The starting design is a 90-residue minibinder that lays the face of a β-sheet against a receiver box response regulator from Natronomonas.

Target sequence: MAAANVVVAEDDAGIRDLVGVTLESAGHTVESFGAGDDCWERLETGDPPDLVILDVSMPGLDGAGVLDRIRSDTRLCSLPVVFLSGHDRDSDIVSDIEGRIEDYVHKPFSPGDLNDCVARLV

Starting design: SNFYIAEVFINPDALAIFVIDDPDIEKANKFFFFLIRYKDGKPTRLTIILYKRDTGEITTVIIEGVTEEDVEKAIRESLENEEPVDVPVQ

The predicted pose of the binder on its target:
Amino acid sequence: MAAANVVVAEDDAGIRDLVGVTLESAGHTVESFGAGDDCWERLETGDPPDLVILDVSMPGLDGAGVLDRIRSDTRLCSLPVVFLSGHDRDSDIVSDIEGRIEDYVHKPFSPGDLNDCVARLV
Amino acid sequence: SNFYIAEVFINPDALAIFVIDDPDIEKANKFFFFLIRYKDGKPTRLTIILYKRDTGEITTVIIEGVTEEDVEKAIRESLENEEPVDVPVQ
């Protein structure tokens, strides 16, 4: 399993903490952000990560908005993107983006399922 | 309801415990995550996340400055009440 640099955007601080511990335990380096705008600023100005994980629903710039920017940027457009989706509330958004991302993980996710998803993509 | 540990993740600075209310994860409705951060072998933060499958609701409680006793009590009470501890005992 290859170690990866992973950027995460998730507005719930607890879920953000859980994702960080889970991926760090698997040997990855994680940079996490509580807002889509902060995540986009990191992507726009820094070296591309190996993978981006986005919550579907975030206040302000949401996951779909970050994805649109990634796919529109010639430097970043090929980055693997995984979405964290909630159960019923996110289904319409997931349908709109399904052909544009590598995978998504439903909440609740086990730490093992998240690690397996990341491992397939890095 | 009875609760069952589904997974445990450990790194030098953290312990995550994934707990469900049915031994068959496909039948479970309440999914608890207890995430304990450590410094110098002592807990410093407890994050409690409850996901309810039937409603899609997520409840998160983060408790800073915890002791081992605080962590044990908060986990026990959260499972007994089937809700994250809203007001920690400290």

The structures and outcomes here are all computed, so each verdict reflects a prediction and not an experiment.

The binder's central strands cover the target helix running from A13 to S25. Binder F33, L35 and I49 gather around target L18, while binder R37 and R45 form salt bridges with target D17. On one side, strand 1 reaches target S25 and the S110–G112 stretch. On the other, strand 5 meets target D12, A13 and I15. Binder F31 and Y51 rest on the target loop carrying P108. All mutations are in the binder, and each variant is built on the current lead, initially the starting design.

## Variant 1: I58→K

Binder I58, on strand 5, lies against target I15. Relative to the current lead, I58→K is predicted to give an equivalent binder, and it is not kept. The lysine still touches I15 and adds a salt bridge to target D12, but binder T47 loses its hydrogen bond to target D17. These changes may offset each other.

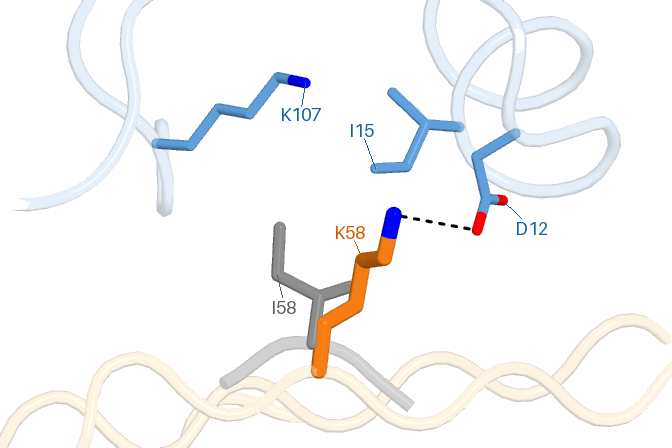
I58→K beside target D12, I15 and K107, with the old side chain in gray, the new one in orange and target residues in blue. Each close-up shows one of several predicted models, with close polar atoms joined by dashes; the discussion ignores those that don't recur across predictions.

## Variant 2: E7→H + F9→W

On strand 1, binder E7 hydrogen-bonds to target S110 and the G112 backbone, and binder F9 contacts target P111. The variant shows essentially no change in predicted affinity, so the lead stands. H7 only grazes S110, whereas W9 spreads over target V21, T22, S25 and P111. The broader ring may compensate for the lost hydrogen bonds.

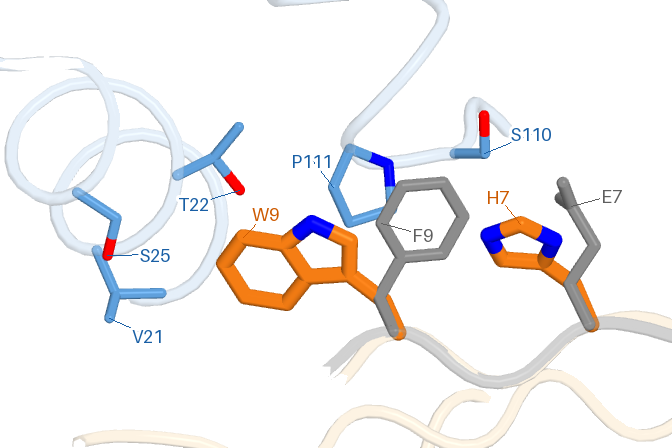
E7→H + F9→W near target V21, T22, S25, S110 and P111, with the old binder overlaid on the new pose.

## Variant 3: E7→I + R45→D

Binder E7 bonds to target S110 and G112, while binder R45, on strand 4, pairs with target D17. In this binder, the two mutations sharply reduce predicted binding and are dropped. No reliable bound arrangement emerges, so the new contacts are unknown. Isoleucine cannot make the glutamate's hydrogen bonds, and aspartate could repel D17; either might contribute.

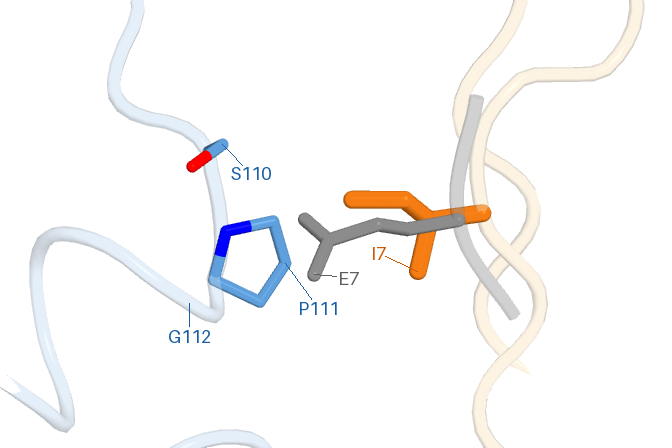
E7→I with target S110, P111 and G112.

## Variant 4: N11→M

Binder N11, on strand 1, touches and hydrogen-bonds to target S25. The bottom line on N11→M is greatly improved predicted binding, and it becomes the current lead. Methionine gives up the hydrogen bond but lies across both S25 and V21 of the target. A flexible, nonpolar side chain probably suits this helix surface better than an amide, despite some contacts lost elsewhere.

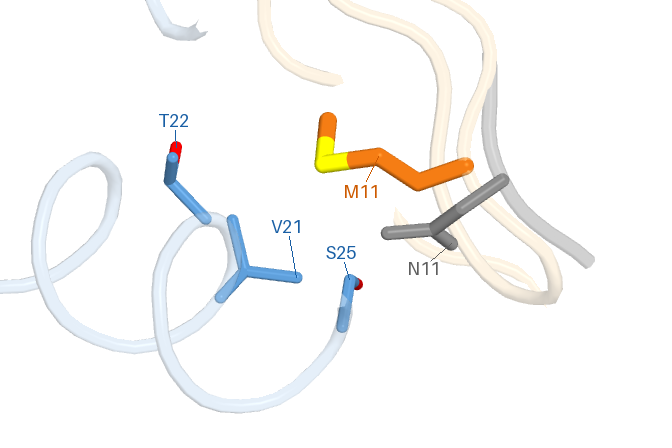
N11→M near target V21, T22 and S25, with the old binder overlaid on the new pose.

## Variant 5: F33→Y

Binder F33, on strand 3, sits against target L18 and F109. With F33→Y, computed affinity is maintained, and the lead is unchanged. Tyrosine keeps both contacts and adds a hydrogen bond to the F109 backbone. That bond may only repay the cost of removing the hydroxyl from water.

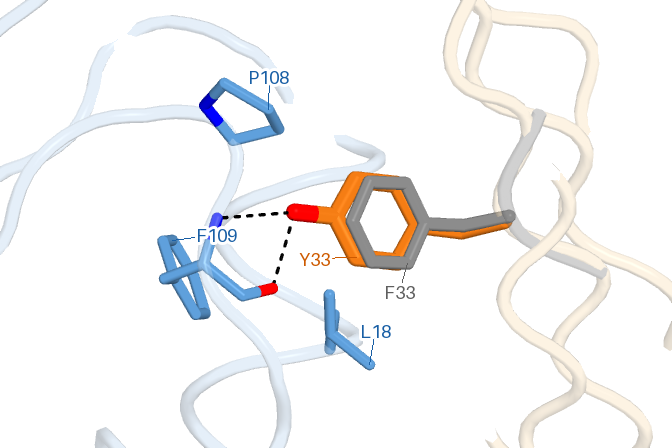
F33→Y beside target L18, P108 and F109.

## Variant 6: P12→T

Binder P12 lies in a loop and just brushes target S25. Set against the current lead, the P12→T variant is modelled as an equivalent binder and is not adopted. Threonine makes the same marginal contact, although binder M11 now reaches target T22. Position 12 seems too peripheral for this swap to matter.

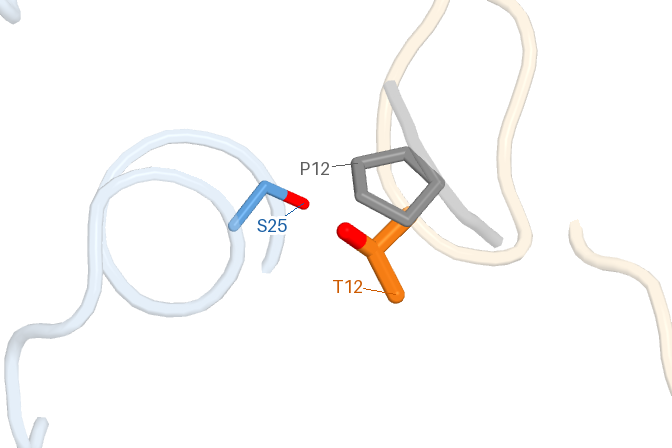
P12→T next to target S25.

## Variant 7: T60→K

Binder T60, on strand 5, hydrogen-bonds to target D12 and fits against target G14. Relative to the current lead, T60→K makes a much poorer binder in the prediction and is discarded. Lysine forms a salt bridge with D12 but leaves G14, and binder L35, R37 and T47 lose contacts along the target helix. A long side chain here may keep the sheet from seating closely.

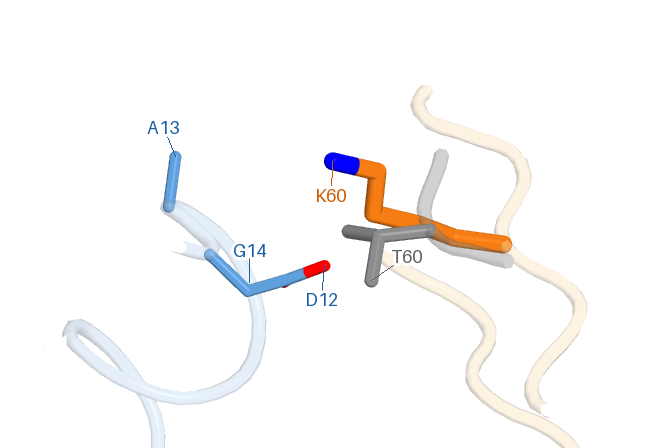
T60→K with target D12, A13 and G14.

## Variant 8: A16→W

Binder A16, on strand 2, scarcely reaches target L18 and P111. Variant A16→W shows a large loss in computed affinity and is not kept. Tryptophan contacts target L18, S110 and P111, but binder F33 and I49 both come away from L18. The ring probably wedges into a space too small for it.

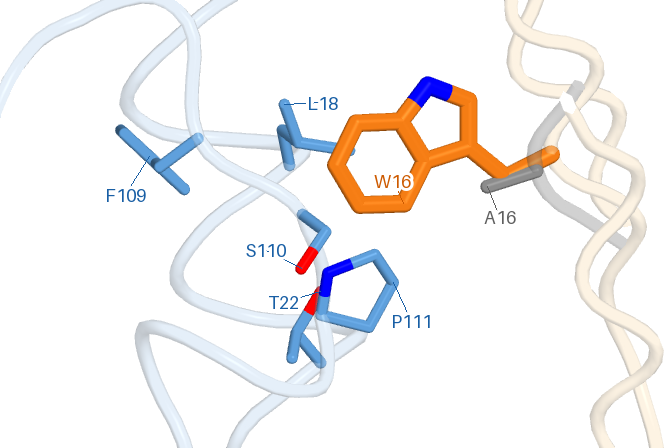
A16→W among target L18, T22, F109, S110 and P111.

## Variant 9: A14→I

Binder A14, also on strand 2, makes only glancing contact with target V21. In this binder, A14→I strongly reduces modelled binding, so alanine stays. Isoleucine rests on V21 and nothing else is lost, so the contacts do not explain the result. Crowding by the branched side chain is one possibility.

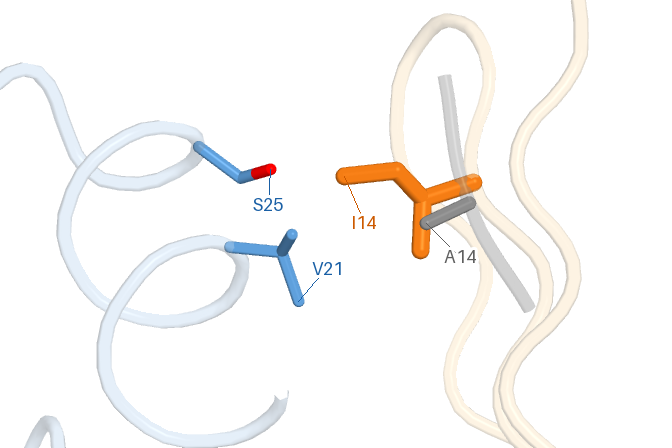
A14→I near target V21 and S25.

## Variant 10: A16→F + T60→R

Binder A16 lies at the fringe of target L18 and P111, and binder T60 engages target D12 and G14. The predicted result for this pair is far poorer binding, and neither is retained. F16 contacts L18 and P111, while R60 forms a salt bridge with D12 and loses G14. This echoes variants 7 and 8, suggesting excess bulk at either position or both.

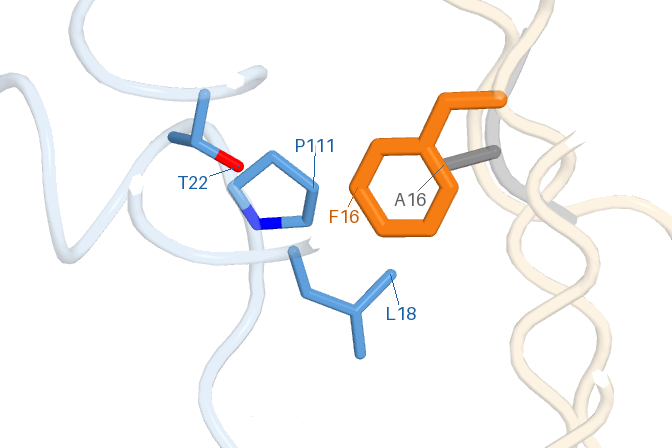
A16→F with target L18, T22 and P111.

## Variant 11: Y51→M

Binder Y51, on strand 4, leans on target K107 and P108. With Y51→M, predicted affinity worsens, and the lead keeps tyrosine. Methionine holds P108 and reaches target I15 but loses K107. In this setting, the new nonpolar contact may not make up for reduced coverage of the target loop.

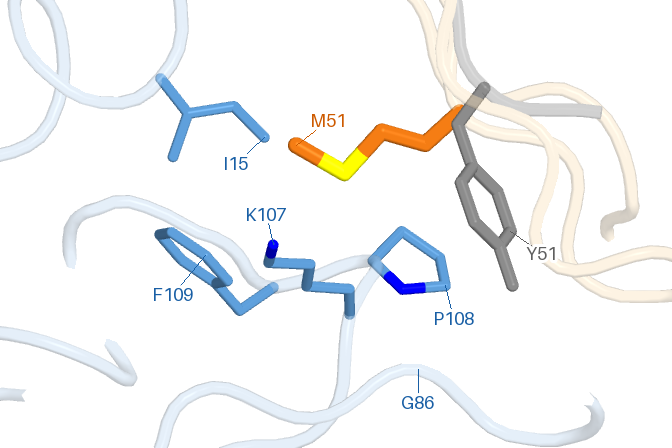
Y51→M near target I15, K107, P108 and F109.

## Variant 12: T47→R + T60→N

Binder T47 and T60 both sit against target G14, hydrogen-bonding to target D17 and D12 respectively. Set against the current lead, this variant is predicted to be a much weaker binder and is dropped. R47 makes a salt bridge with D17, and N60 preserves the threonine's contacts, but binder L35, R37 and I49 lose contacts along the target helix. Larger residues may lift the sheet, though the two effects cannot be separated.

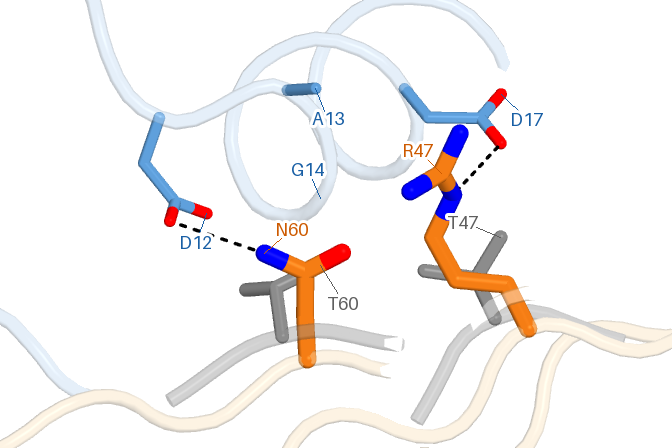
T47→R + T60→N beside target D12, A13, G14 and D17.

## Variant 13: F9→I + F33→Y

Binder F9 touches target P111 and G112, and binder F33 touches target L18 and F109. Relative to the current lead, the pair makes a better predicted binder, and both mutations are carried forward alongside M11. I9 spans target T22 and P111, Y33 hydrogen-bonds to the F109 backbone, and binder E7 regains its bond to G112. Since F33→Y alone is neutral, the compact isoleucine probably contributes, either by itself or in concert with the tyrosine.

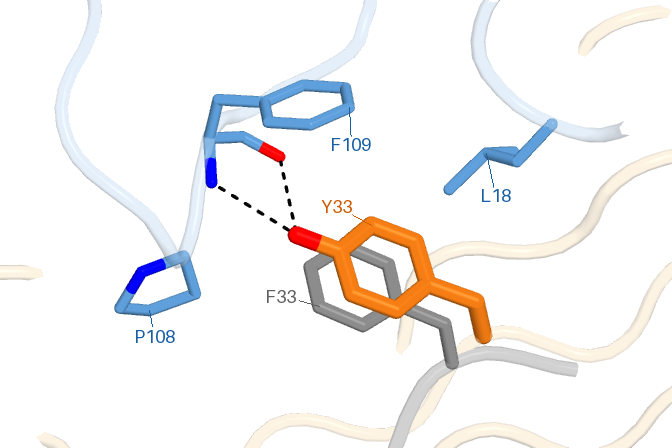
F33→Y with target L18, P108 and F109.

## Variant 14: F18→N + V89→A

Binder F18, on strand 2, covers target S110 and P111, whereas binder V89, in a loop, has no consistent target contact. The variant shows a loss in predicted affinity and is set aside. Neither new residue holds a contact with the target. Removal of the aromatic cover is a plausible cause, although V89→A is not tested alone.

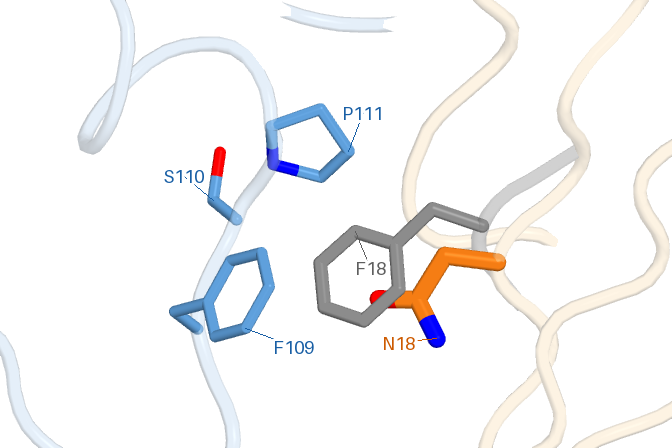
F18→N near target F109, S110 and P111.

## Variant 15: F18→D

Here only binder F18, with its contacts to target S110 and P111, is replaced. In this binder, F18→D reduces computed binding, so phenylalanine remains. Aspartate hardly reaches either residue, and binder E7 loses its hold on target P111 and G112. Together with variant 14, this suggests that a small polar group substitutes poorly for a ring against the proline.

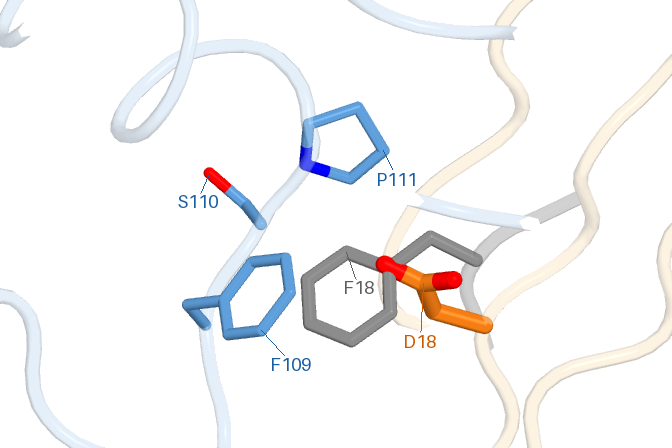
F18→D near target F109, S110 and P111.

## Variant 16: L35→Y

Binder L35, on strand 3, nestles against target D17 and V21. The bottom line on L35→Y is much poorer predicted binding, and the lead stands. Tyrosine touches the same residues, but binder I9, M11 and A14 lose target T22, E24 and V21 respectively. The larger ring likely pushes this part of the sheet off the helix.

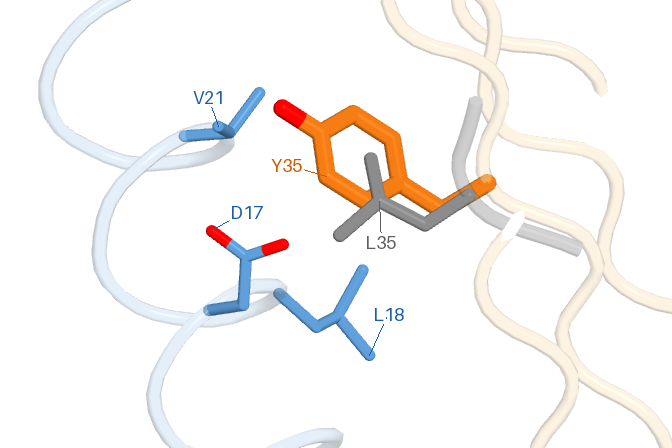
L35→Y beside target D17, L18 and V21.

## Variant 17: I9→T + I49→W

Binder I9 spans target T22 and P111, while binder I49, on strand 4, fits against target G14, I15 and L18. With both mutations, modelled affinity worsens greatly, and neither is kept. T9 only skims target S25 and P111, and W49 retains just I15. Lost nonpolar surface at one site and a poor fit at the other could both be responsible.

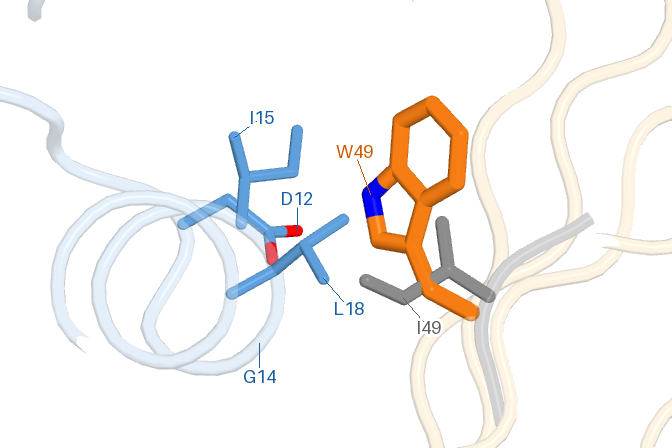
I49→W with target D12, G14, I15 and L18.

## Variant 18: Y51→M

In the current lead, binder Y51 contacts target K107 and P108 and hydrogen-bonds to the K107 backbone. Set against that lead, the Y51→M variant is predicted to be a stronger binder and replaces it. Methionine loses the hydrogen bond but touches target I15, K107 and P108, and binder R53 gains contact with P108. Unlike in variant 11, K107 stays covered, perhaps because binder I9 and Y33 alter how the sheet sits.

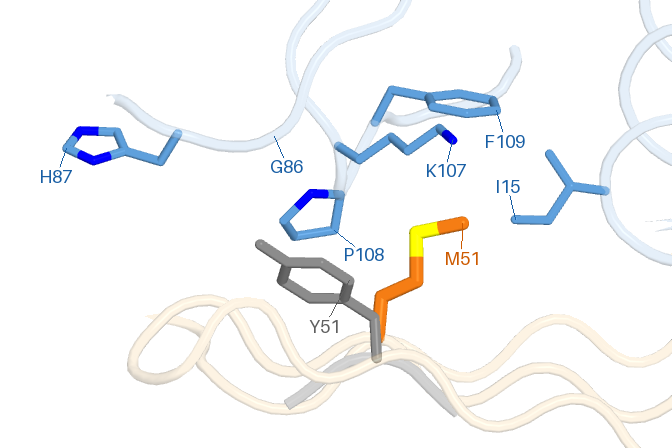
Y51→M near target I15, H87, K107 and P108.

## The final design and what the target favors

Variant 18 is the best of the series. It carries F9→I + N11→M + F33→Y + Y51→M and is predicted to bind far better than the starting design.

Final sequence: SNFYIAEVIIMPDALAIFVIDDPDIEKANKFFYFLIRYKDGKPTRLTIILMKRDTGEITTVIIEGVTEEDVEKAIRESLENEEPVDVPVQ

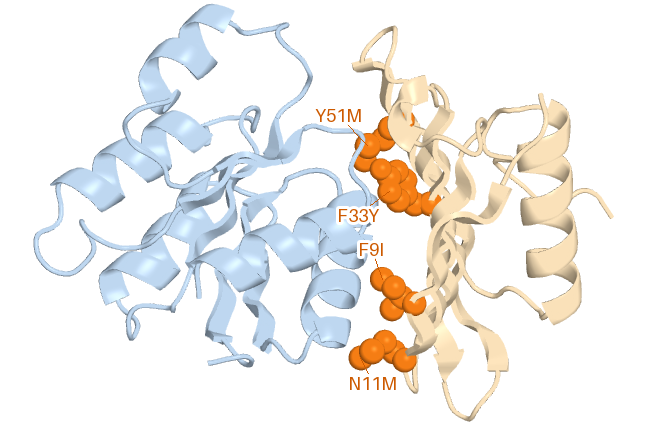
The whole final complex, with the target in pale blue, the binder in pale orange and side chains that differ from the start as orange spheres.

The predictions favor a close-fitting, largely nonpolar sheet face. The clearest gain comes from methionine at binder position 11, by target S25. Binder I9, paired with Y33 at the target F109 backbone, is also favored, as is an aromatic F18 over target P111. Binder L35 and I49 supply medium-sized aliphatic side chains against the target helix. Methionine at position 51 is favored only in the design that already has I9 and Y33.

Polar contacts border this core: binder E7 with the target G112 backbone, binder R37 and R45 with target D17, and binder T60 with target D12. The contributions of E7, R37 and R45 are not isolated, so retaining them is the cautious choice.

Above all, the predictions disfavor extra bulk where the sheet approaches the target closely. They prefer alanine at binder positions 14 and 16, leucine over tyrosine at 35 and threonine at 60, with evidence from paired mutations only for keeping T47 and I49. No variant that adds a salt bridge to target D12 or D17 improves predicted binding, so a snug fit appears to matter more here than additional charge.